Student: Which surface does this nanobody cover on its target, a MerR DNA-binding transcriptional regulator from Bacteroidota?

The target sequence is MNISKLRFWEEQFPSLNPKRDRSGDRKYTQEDINHLTEIVDLVENQGYTIEGAKRALEAKKRKKQEHQAIIDRLTEIKKFMQEIREGLDDKTDETLQSA

The starting nanobody is QVQLVESGGGLVQAGDSLRLSCAASGRNFSNHAMGWFRQALGKEREFVAVIAAGDGRTYYTDSVKGRFTISRDNAKNTVYLQMNSLKPEDTAVYYCARMLSNDPKLFYSVHAAGYWGQGTQVTVSS

Tutor: It covers a mostly helical patch, mainly with its CDR3 loop. The binder's Leu100 rests against the target's Val43 and Ile50, His111 and Ala112 meet Phe8, Leu106 meets Gln12, and Ser101 hydrogen-bonds to Glu51. Numbering runs sequentially along each chain, without an antibody scheme. All the structures and binding outcomes here are computed, not measured.

Student: With the starting nanobody as the baseline, what do Leu100→Ile, Asp103→Glu and Ser109→Pro do together in CDR3?

Tutor: They are predicted to weaken binding greatly. Leu100 packs against the target's Val43 and Ile50 and shares a backbone hydrogen bond with Ile50, Asp103 sits near the similarly charged Glu51, and Ser109 grazes Phe8. The mutant has no reliable placement. Isoleucine's branching or proline's rigidity might distort the loop, but the effects cannot be separated.

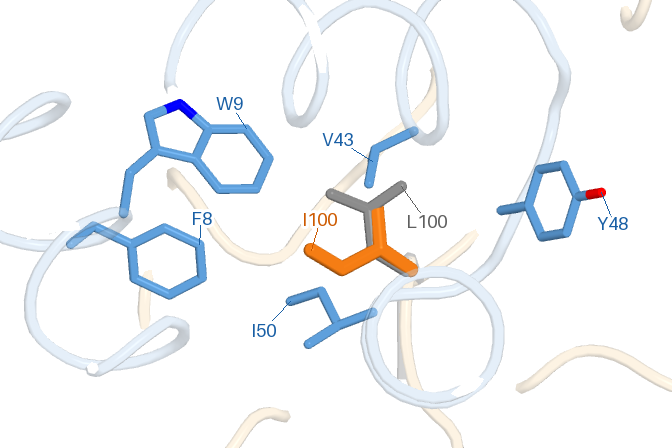
Leu100→Ile overlaid on the earlier pose near Val43 and Ile50, with the old side chain gray, the new one orange and target residues blue. The close-ups each come from a single predicted structure, whose polar contacts are dashed; only those that persist from model to model count as bonds in the text.

Student: What about Ser101→Arg alone?

Tutor: Predicted affinity decreases sharply. Serine hydrogen-bonds to the target's Glu51, and although arginine could in principle form a salt bridge there, no convincing complex emerges. The long side chain may simply lack room.

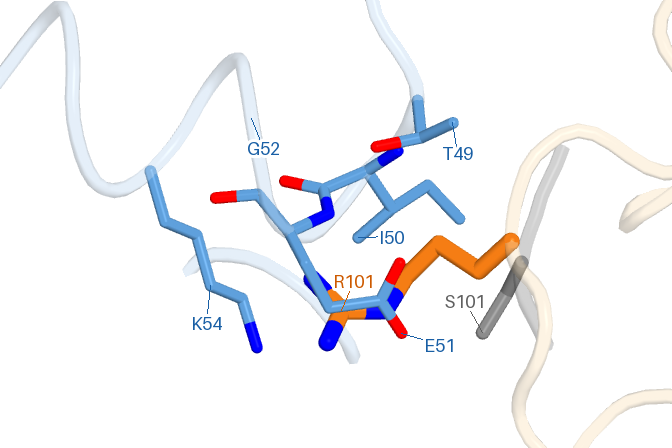
Ser101→Arg overlaid on the earlier pose, with the target's Ile50, Glu51 and Lys54.

Student: And Leu106→Arg, further along CDR3?

Tutor: That mutant is less likely to bind, by the model. Leucine lies against the target's Gln12, whereas arginine leaves the binding arrangement uncertain. A compact nonpolar group perhaps suits this spot better than a flexible, charged one.

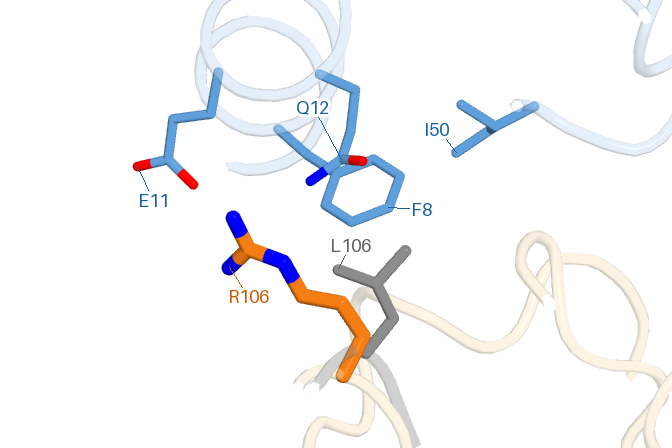
Leu106→Arg beside the target's Phe8, Glu11 and Gln12.

Student: How does Ser101→Asn fare?

Tutor: Predicted binding is greatly reduced. Asparagine can donate a hydrogen bond, as serine does to the target's Glu51, yet the nanobody cannot be placed with confidence. Taken with arginine, this suggests that the position has little space for anything larger than serine.

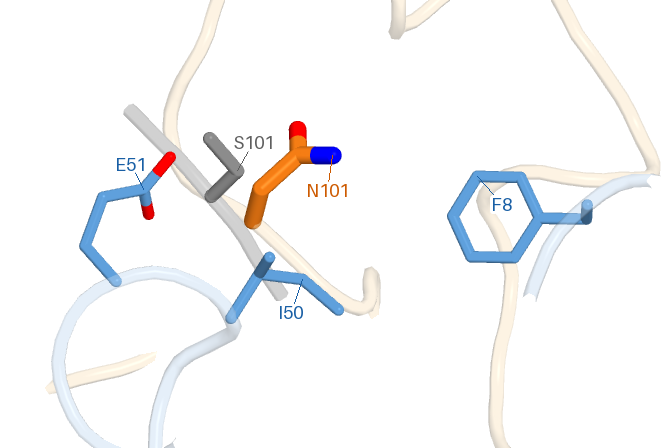
Ser101→Asn near the target's Ile50 and Glu51.

Student: What happens with His32→Tyr in CDR1 plus Ser109→Asp in CDR3?

Tutor: The pair is predicted to strengthen binding, and it becomes the baseline. His32 only brushes the target's Thr49, while the larger tyrosine ring packs against it. Asp109 likewise sits more fully against Phe8 than serine does. Elsewhere, the binder's Arg98 and Tyr115 gain hydrogen bonds to the backbones of Gly47 and Val43 respectively, and His111's backbone bonds to Lys5. The interface seems to settle more closely, though neither mutation can be credited alone.

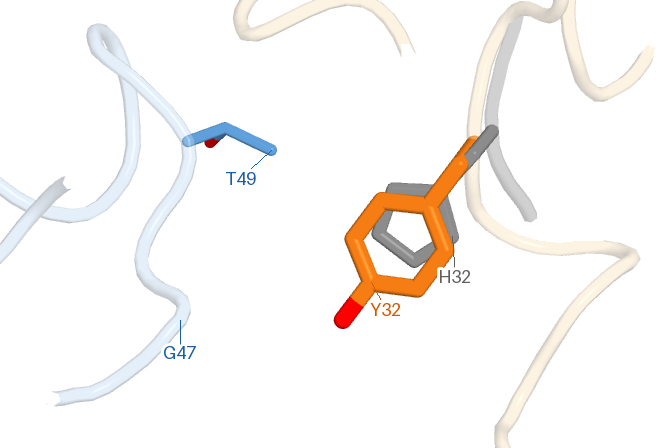
His32→Tyr beside the target's Gly47 and Thr49.

Student: On that baseline, what does Leu100→Arg do?

Tutor: It is predicted to diminish binding severely. Leucine has nonpolar packing with the target's Val43 and Ile50, along with the backbone bond, but arginine yields no dependable complex. Burying a charge among those hydrophobic side chains is probably costly.

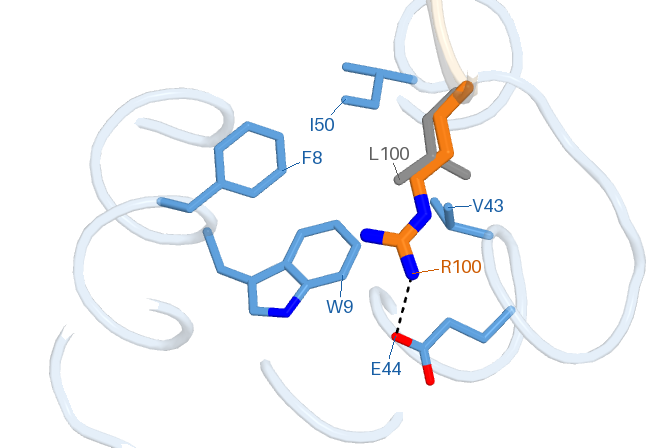
Leu100→Arg among the target's Trp9, Val43, Glu44 and Ile50.

Student: And Ala112→Trp, in CDR3?

Tutor: By the model, this mutant is far less likely to bind. Alanine's methyl group rests on the target's Phe8, and with tryptophan there is no trustworthy pose. Aromatic rings can stack, but here the bulk probably keeps the surfaces apart.

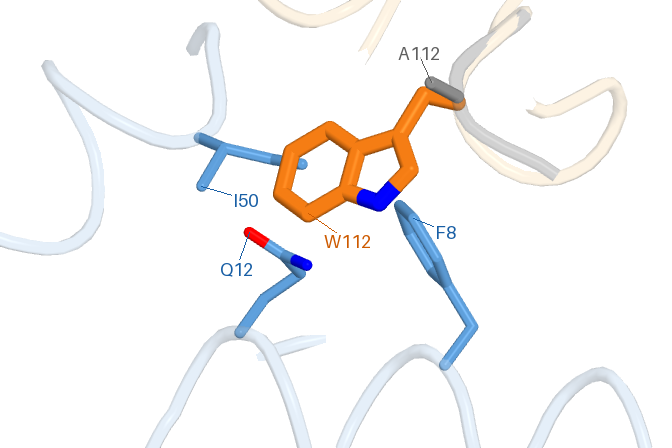
Ala112→Trp overlaid on the earlier pose, with the target's Phe8, Gln12 and Ile50.

Student: What about Ala112→Gly?

Tutor: Predicted binding is essentially unchanged, so alanine stays. Without the methyl group, the residue only skims the target's Phe8, and the bond from the binder's His111 backbone to Lys5 disappears. Apparently being small matters more here than the packing alanine supplies.

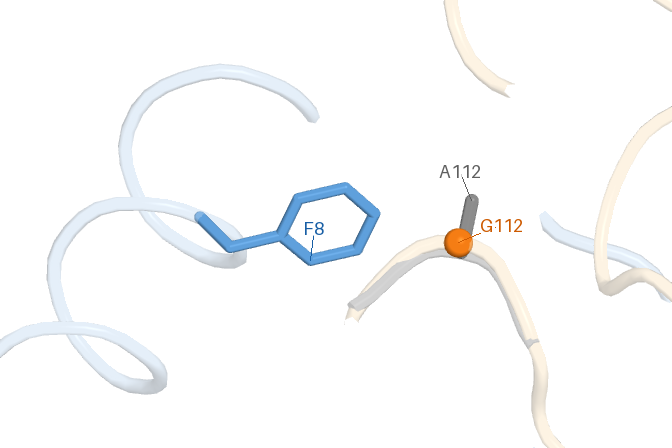
Ala112→Gly next to the target's Phe8.

Student: Suppose CDR3 takes Leu100→Phe, His111→Pro and Tyr115→Asp together.

Tutor: Predicted affinity decreases steeply. In the baseline, Leu100 engages the target's Val43 and Ile50, His111 packs along Ser4, Lys5 and Phe8 with hydrogen bonds to Ser4 and Lys5, and Tyr115 bonds to the backbone at Val43 and Glu44. The mutant has no well-defined placement. Proline lacks a backbone amide hydrogen, and aspartate could repel Glu44, but no single mutation can be blamed.

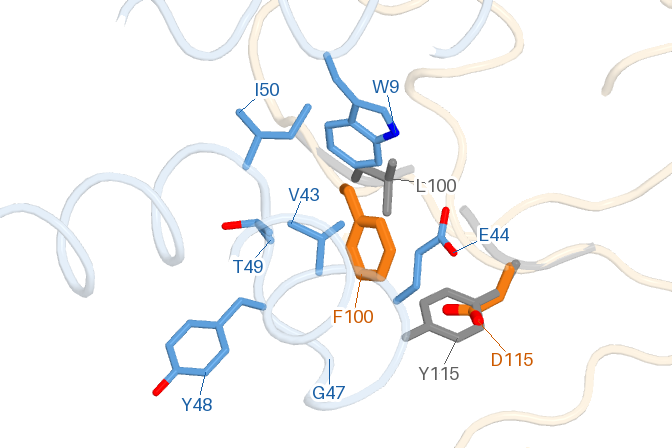
Leu100→Phe and Tyr115→Asp overlaid on the earlier pose, with the target's Trp9, Val43, Glu44 and Ile50.

Student: Back in CDR1, how does Tyr32→Asn do?

Tutor: Predicted binding is improved, making this the baseline. Asparagine hardly reaches the target's Thr49, where tyrosine packs, so the local contact does not explain the result. However, the backbone of the binder's Asn102 now bonds to Glu51, and Tyr115 packs against Glu44. The smaller residue may let CDR3 shift a little.

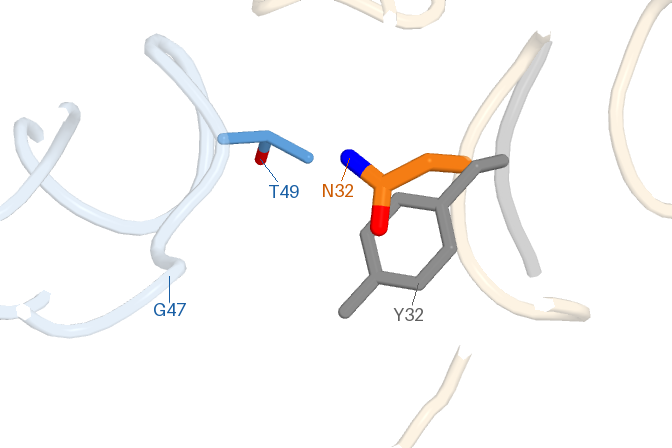
Tyr32→Asn near the target's Gly47 and Thr49.

Student: And Tyr115→Asn on its own?

Tutor: This mutation is predicted to boost binding and is carried forward. Tyrosine packs on the target's Glu44 and bonds to the backbone of Val43 and Glu44, while asparagine keeps only the Glu44 bond. The binder's Arg98 now bonds to Val43's backbone and packs on Gly47, and Leu100 reaches Trp9. Around Glu51, Ser101 and Asn102 lose their hydrogen bonds, but Asp103's unfavorable closeness also ends. Removing the ring plausibly lets its neighbors move in.

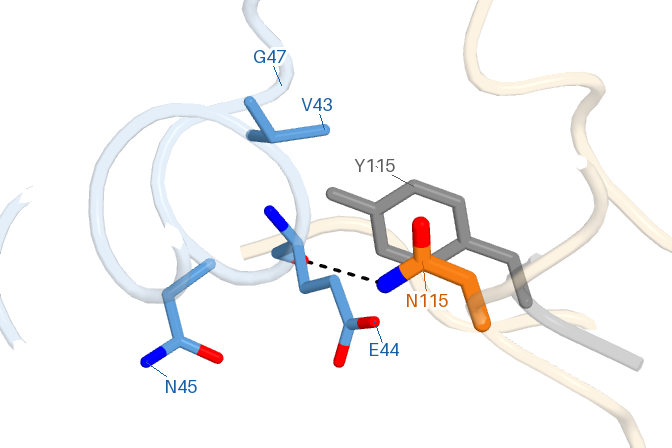
Tyr115→Asn with the target's Val43, Glu44, Asn45 and Gly47.

Student: What does Arg98→Gln do at the base of CDR3?

Tutor: It is predicted to weaken binding. Arginine packs on the target's Gly47 and hydrogen-bonds to the backbone at Val43, Gly47 and Tyr48, whereas glutamine makes no lasting contact. Leu100 also loses Trp9, and Asn115 loses its bond to Glu44. Ser101's bond to Glu51 and Leu106's packing on Gln12 return, but so does Asp103's closeness to Glu51. Arginine's reach and hydrogen-bond donors seem well suited to the carbonyls where this helix ends.

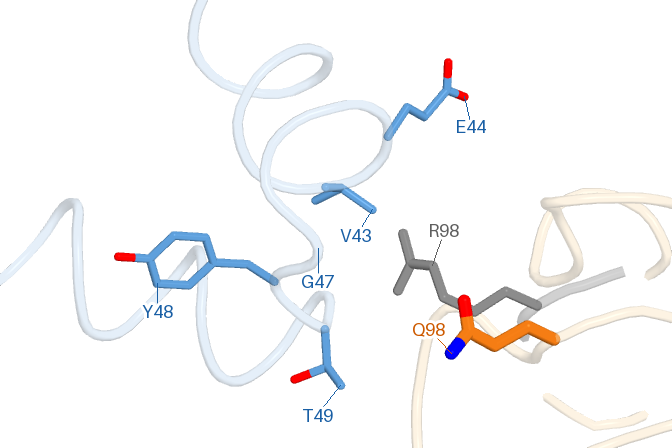
Arg98→Gln facing the target's Val43, Gly47 and Tyr48.

Student: How about Asn32→Tyr, Leu100→Phe and Asp103→Asn together?

Tutor: Predicted affinity increases, and this mutant becomes the baseline. Asn32 merely grazes the target's Gly47 and Thr49, while tyrosine packs on Gly47 and bonds to its backbone. Phe100 keeps leucine's contacts with Trp9, Val43 and Ile50, including the backbone bond, and extends to Glu44. Asp103 has no stable contact, and neutral Asn103 lightly touches Glu51. Ser101 regains its bond to Glu51, and Leu106 packs on Gln12 again. Fuller packing and less charge repulsion could both help, though the gain belongs to the combination.

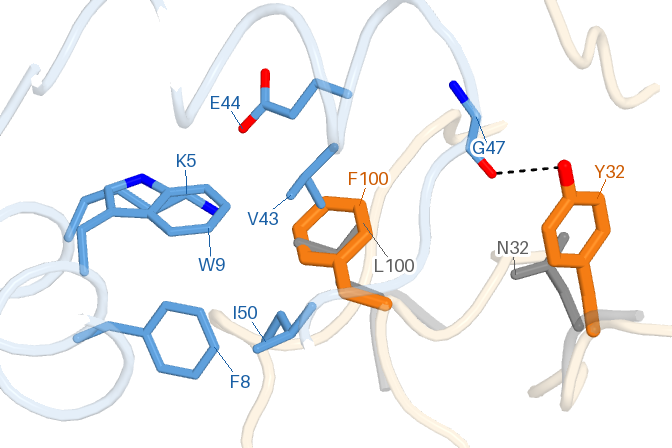
Leu100→Phe and Asn32→Tyr with the target's Trp9, Val43, Glu44, Gly47 and Ile50.

Student: From there, what happens with Ala112→Val?

Tutor: Predicted binding is sharply reduced. Valine still packs on the target's Phe8, as alanine does, but the binder's Tyr32 and Arg98 stop packing on Gly47, and Arg98 loses its bond to Val43. Even this modest extra bulk may lever the nanobody away from the other side of the patch.

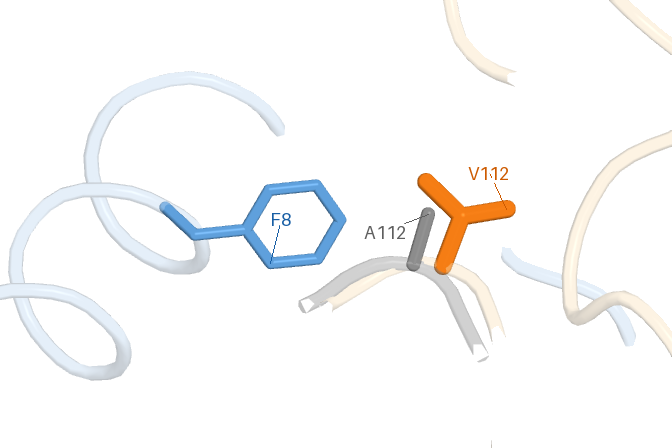
Ala112→Val against the target's Phe8.

Student: And Ala112→Glu?

Tutor: The mutant is much less likely to bind, according to the model. Alanine's contact with the target's Phe8 gives way to an unreliable pose. Glutamate brings both length and charge to an aromatic surface, and the results for valine and tryptophan suggest that size alone could be enough to hurt.

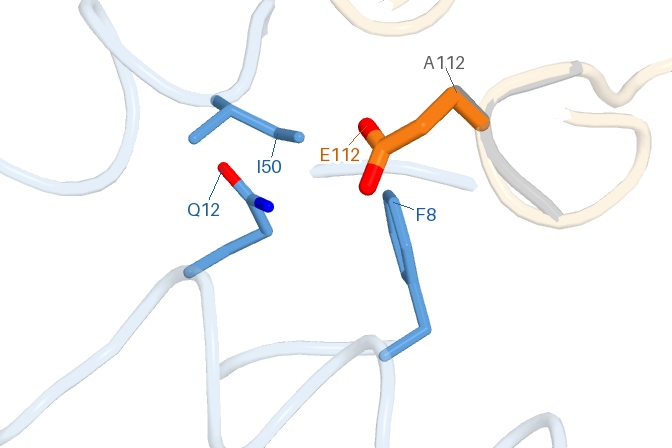
Ala112→Glu overlaid on the earlier pose, with the target's Phe8, Gln12 and Ile50.

Student: What do Phe100→Leu, Tyr108→Arg and Asn115→Tyr do in CDR3?

Tutor: Together they are predicted to diminish binding greatly. Leu100 holds the target's Val43 and Ile50 but lacks phenylalanine's contacts with Trp9 and Glu44. Neither residue at 108 steadily touches the target. Tyr115 adds packing on Glu44 and a bond to Val43's backbone, and Asp109 packs on Phe8, yet Tyr32 loses its hold on Gly47 and Arg98 its bond to Val43. Tyr115 may displace Arg98, though the causes are entangled.

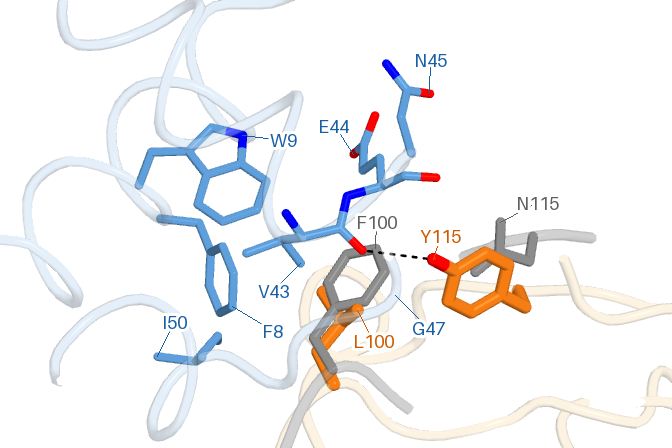
Phe100→Leu and Asn115→Tyr with the target's Trp9, Val43, Glu44 and Ile50.

Student: And Phe100→Leu with Leu106→Phe and Asp109→Asn?

Tutor: Predicted affinity decreases by a large margin. Leu100 keeps the target's Trp9, Val43 and Ile50 but gives up Glu44. Phe106 adds Phe8 to leucine's contact with Gln12, and Asn109 brushes Phe8 just as aspartate does. These small shifts do not explain so large a drop. Losing Phe100 is a suspect, being shared with the previous mutant, but it is never tested alone.

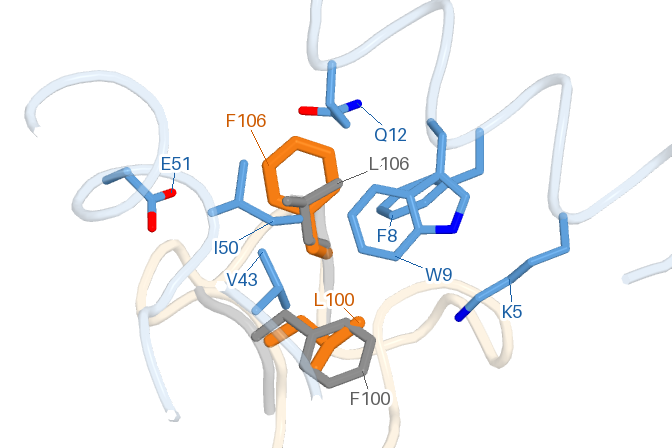
Phe100→Leu and Leu106→Phe with the target's Phe8, Trp9, Gln12, Val43 and Ile50.

Student: Which design comes out best overall?

Tutor: The baseline carrying His32→Tyr, Leu100→Phe, Asp103→Asn, Ser109→Asp and Tyr115→Asn relative to the start. It is far more likely to bind than the starting nanobody, by the model, and its interface is predicted with confidence.

Its sequence is QVQLVESGGGLVQAGDSLRLSCAASGRNFSNYAMGWFRQALGKEREFVAVIAAGDGRTYYTDSVKGRFTISRDNAKNTVYLQMNSLKPEDTAVYYCARMFSNNPKLFYDVHAAGNWGQGTQVTVSS

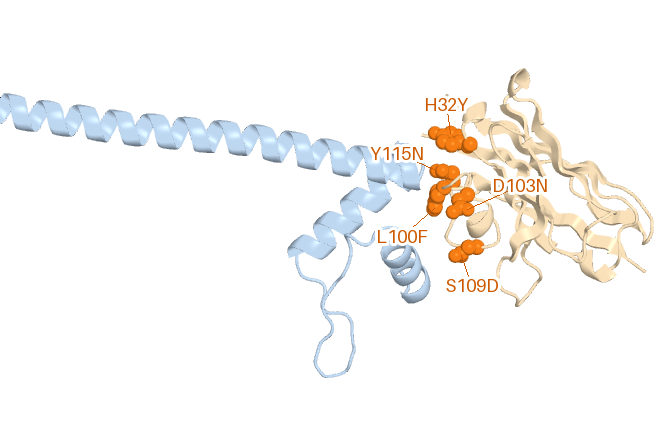
The final complex, with the target pale blue, the binder pale orange and side chains that differ from the start as orange spheres.

Student: So what does this target want from a binder?

Tutor: The predictions favor a large hydrophobic residue at binder position 100, phenylalanine in the best design, lying against the target's Trp9, Val43, Glu44 and Ile50 and pairing with Ile50's backbone. Beside it, they favor hydrogen bonds to exposed target backbone: Arg98 to Val43 and Tyr48, and a compact Asn115 to Glu44. Tyr32 adds a bond to Gly47 in this setting, although asparagine does better there in an earlier one.

Along the target's first helix, the best design keeps His111 against Ser4, Lys5 and Phe8, and a nonpolar Leu106 against Gln12. Position 112 needs to stay tiny over Phe8, as alanine or glycine. Near Glu51, the predictions favor a small Ser101 and, more tentatively, a neutral residue at 103. They argue against arginine at 100 or 106, glutamine in place of Arg98, and added bulk at 101 or 112.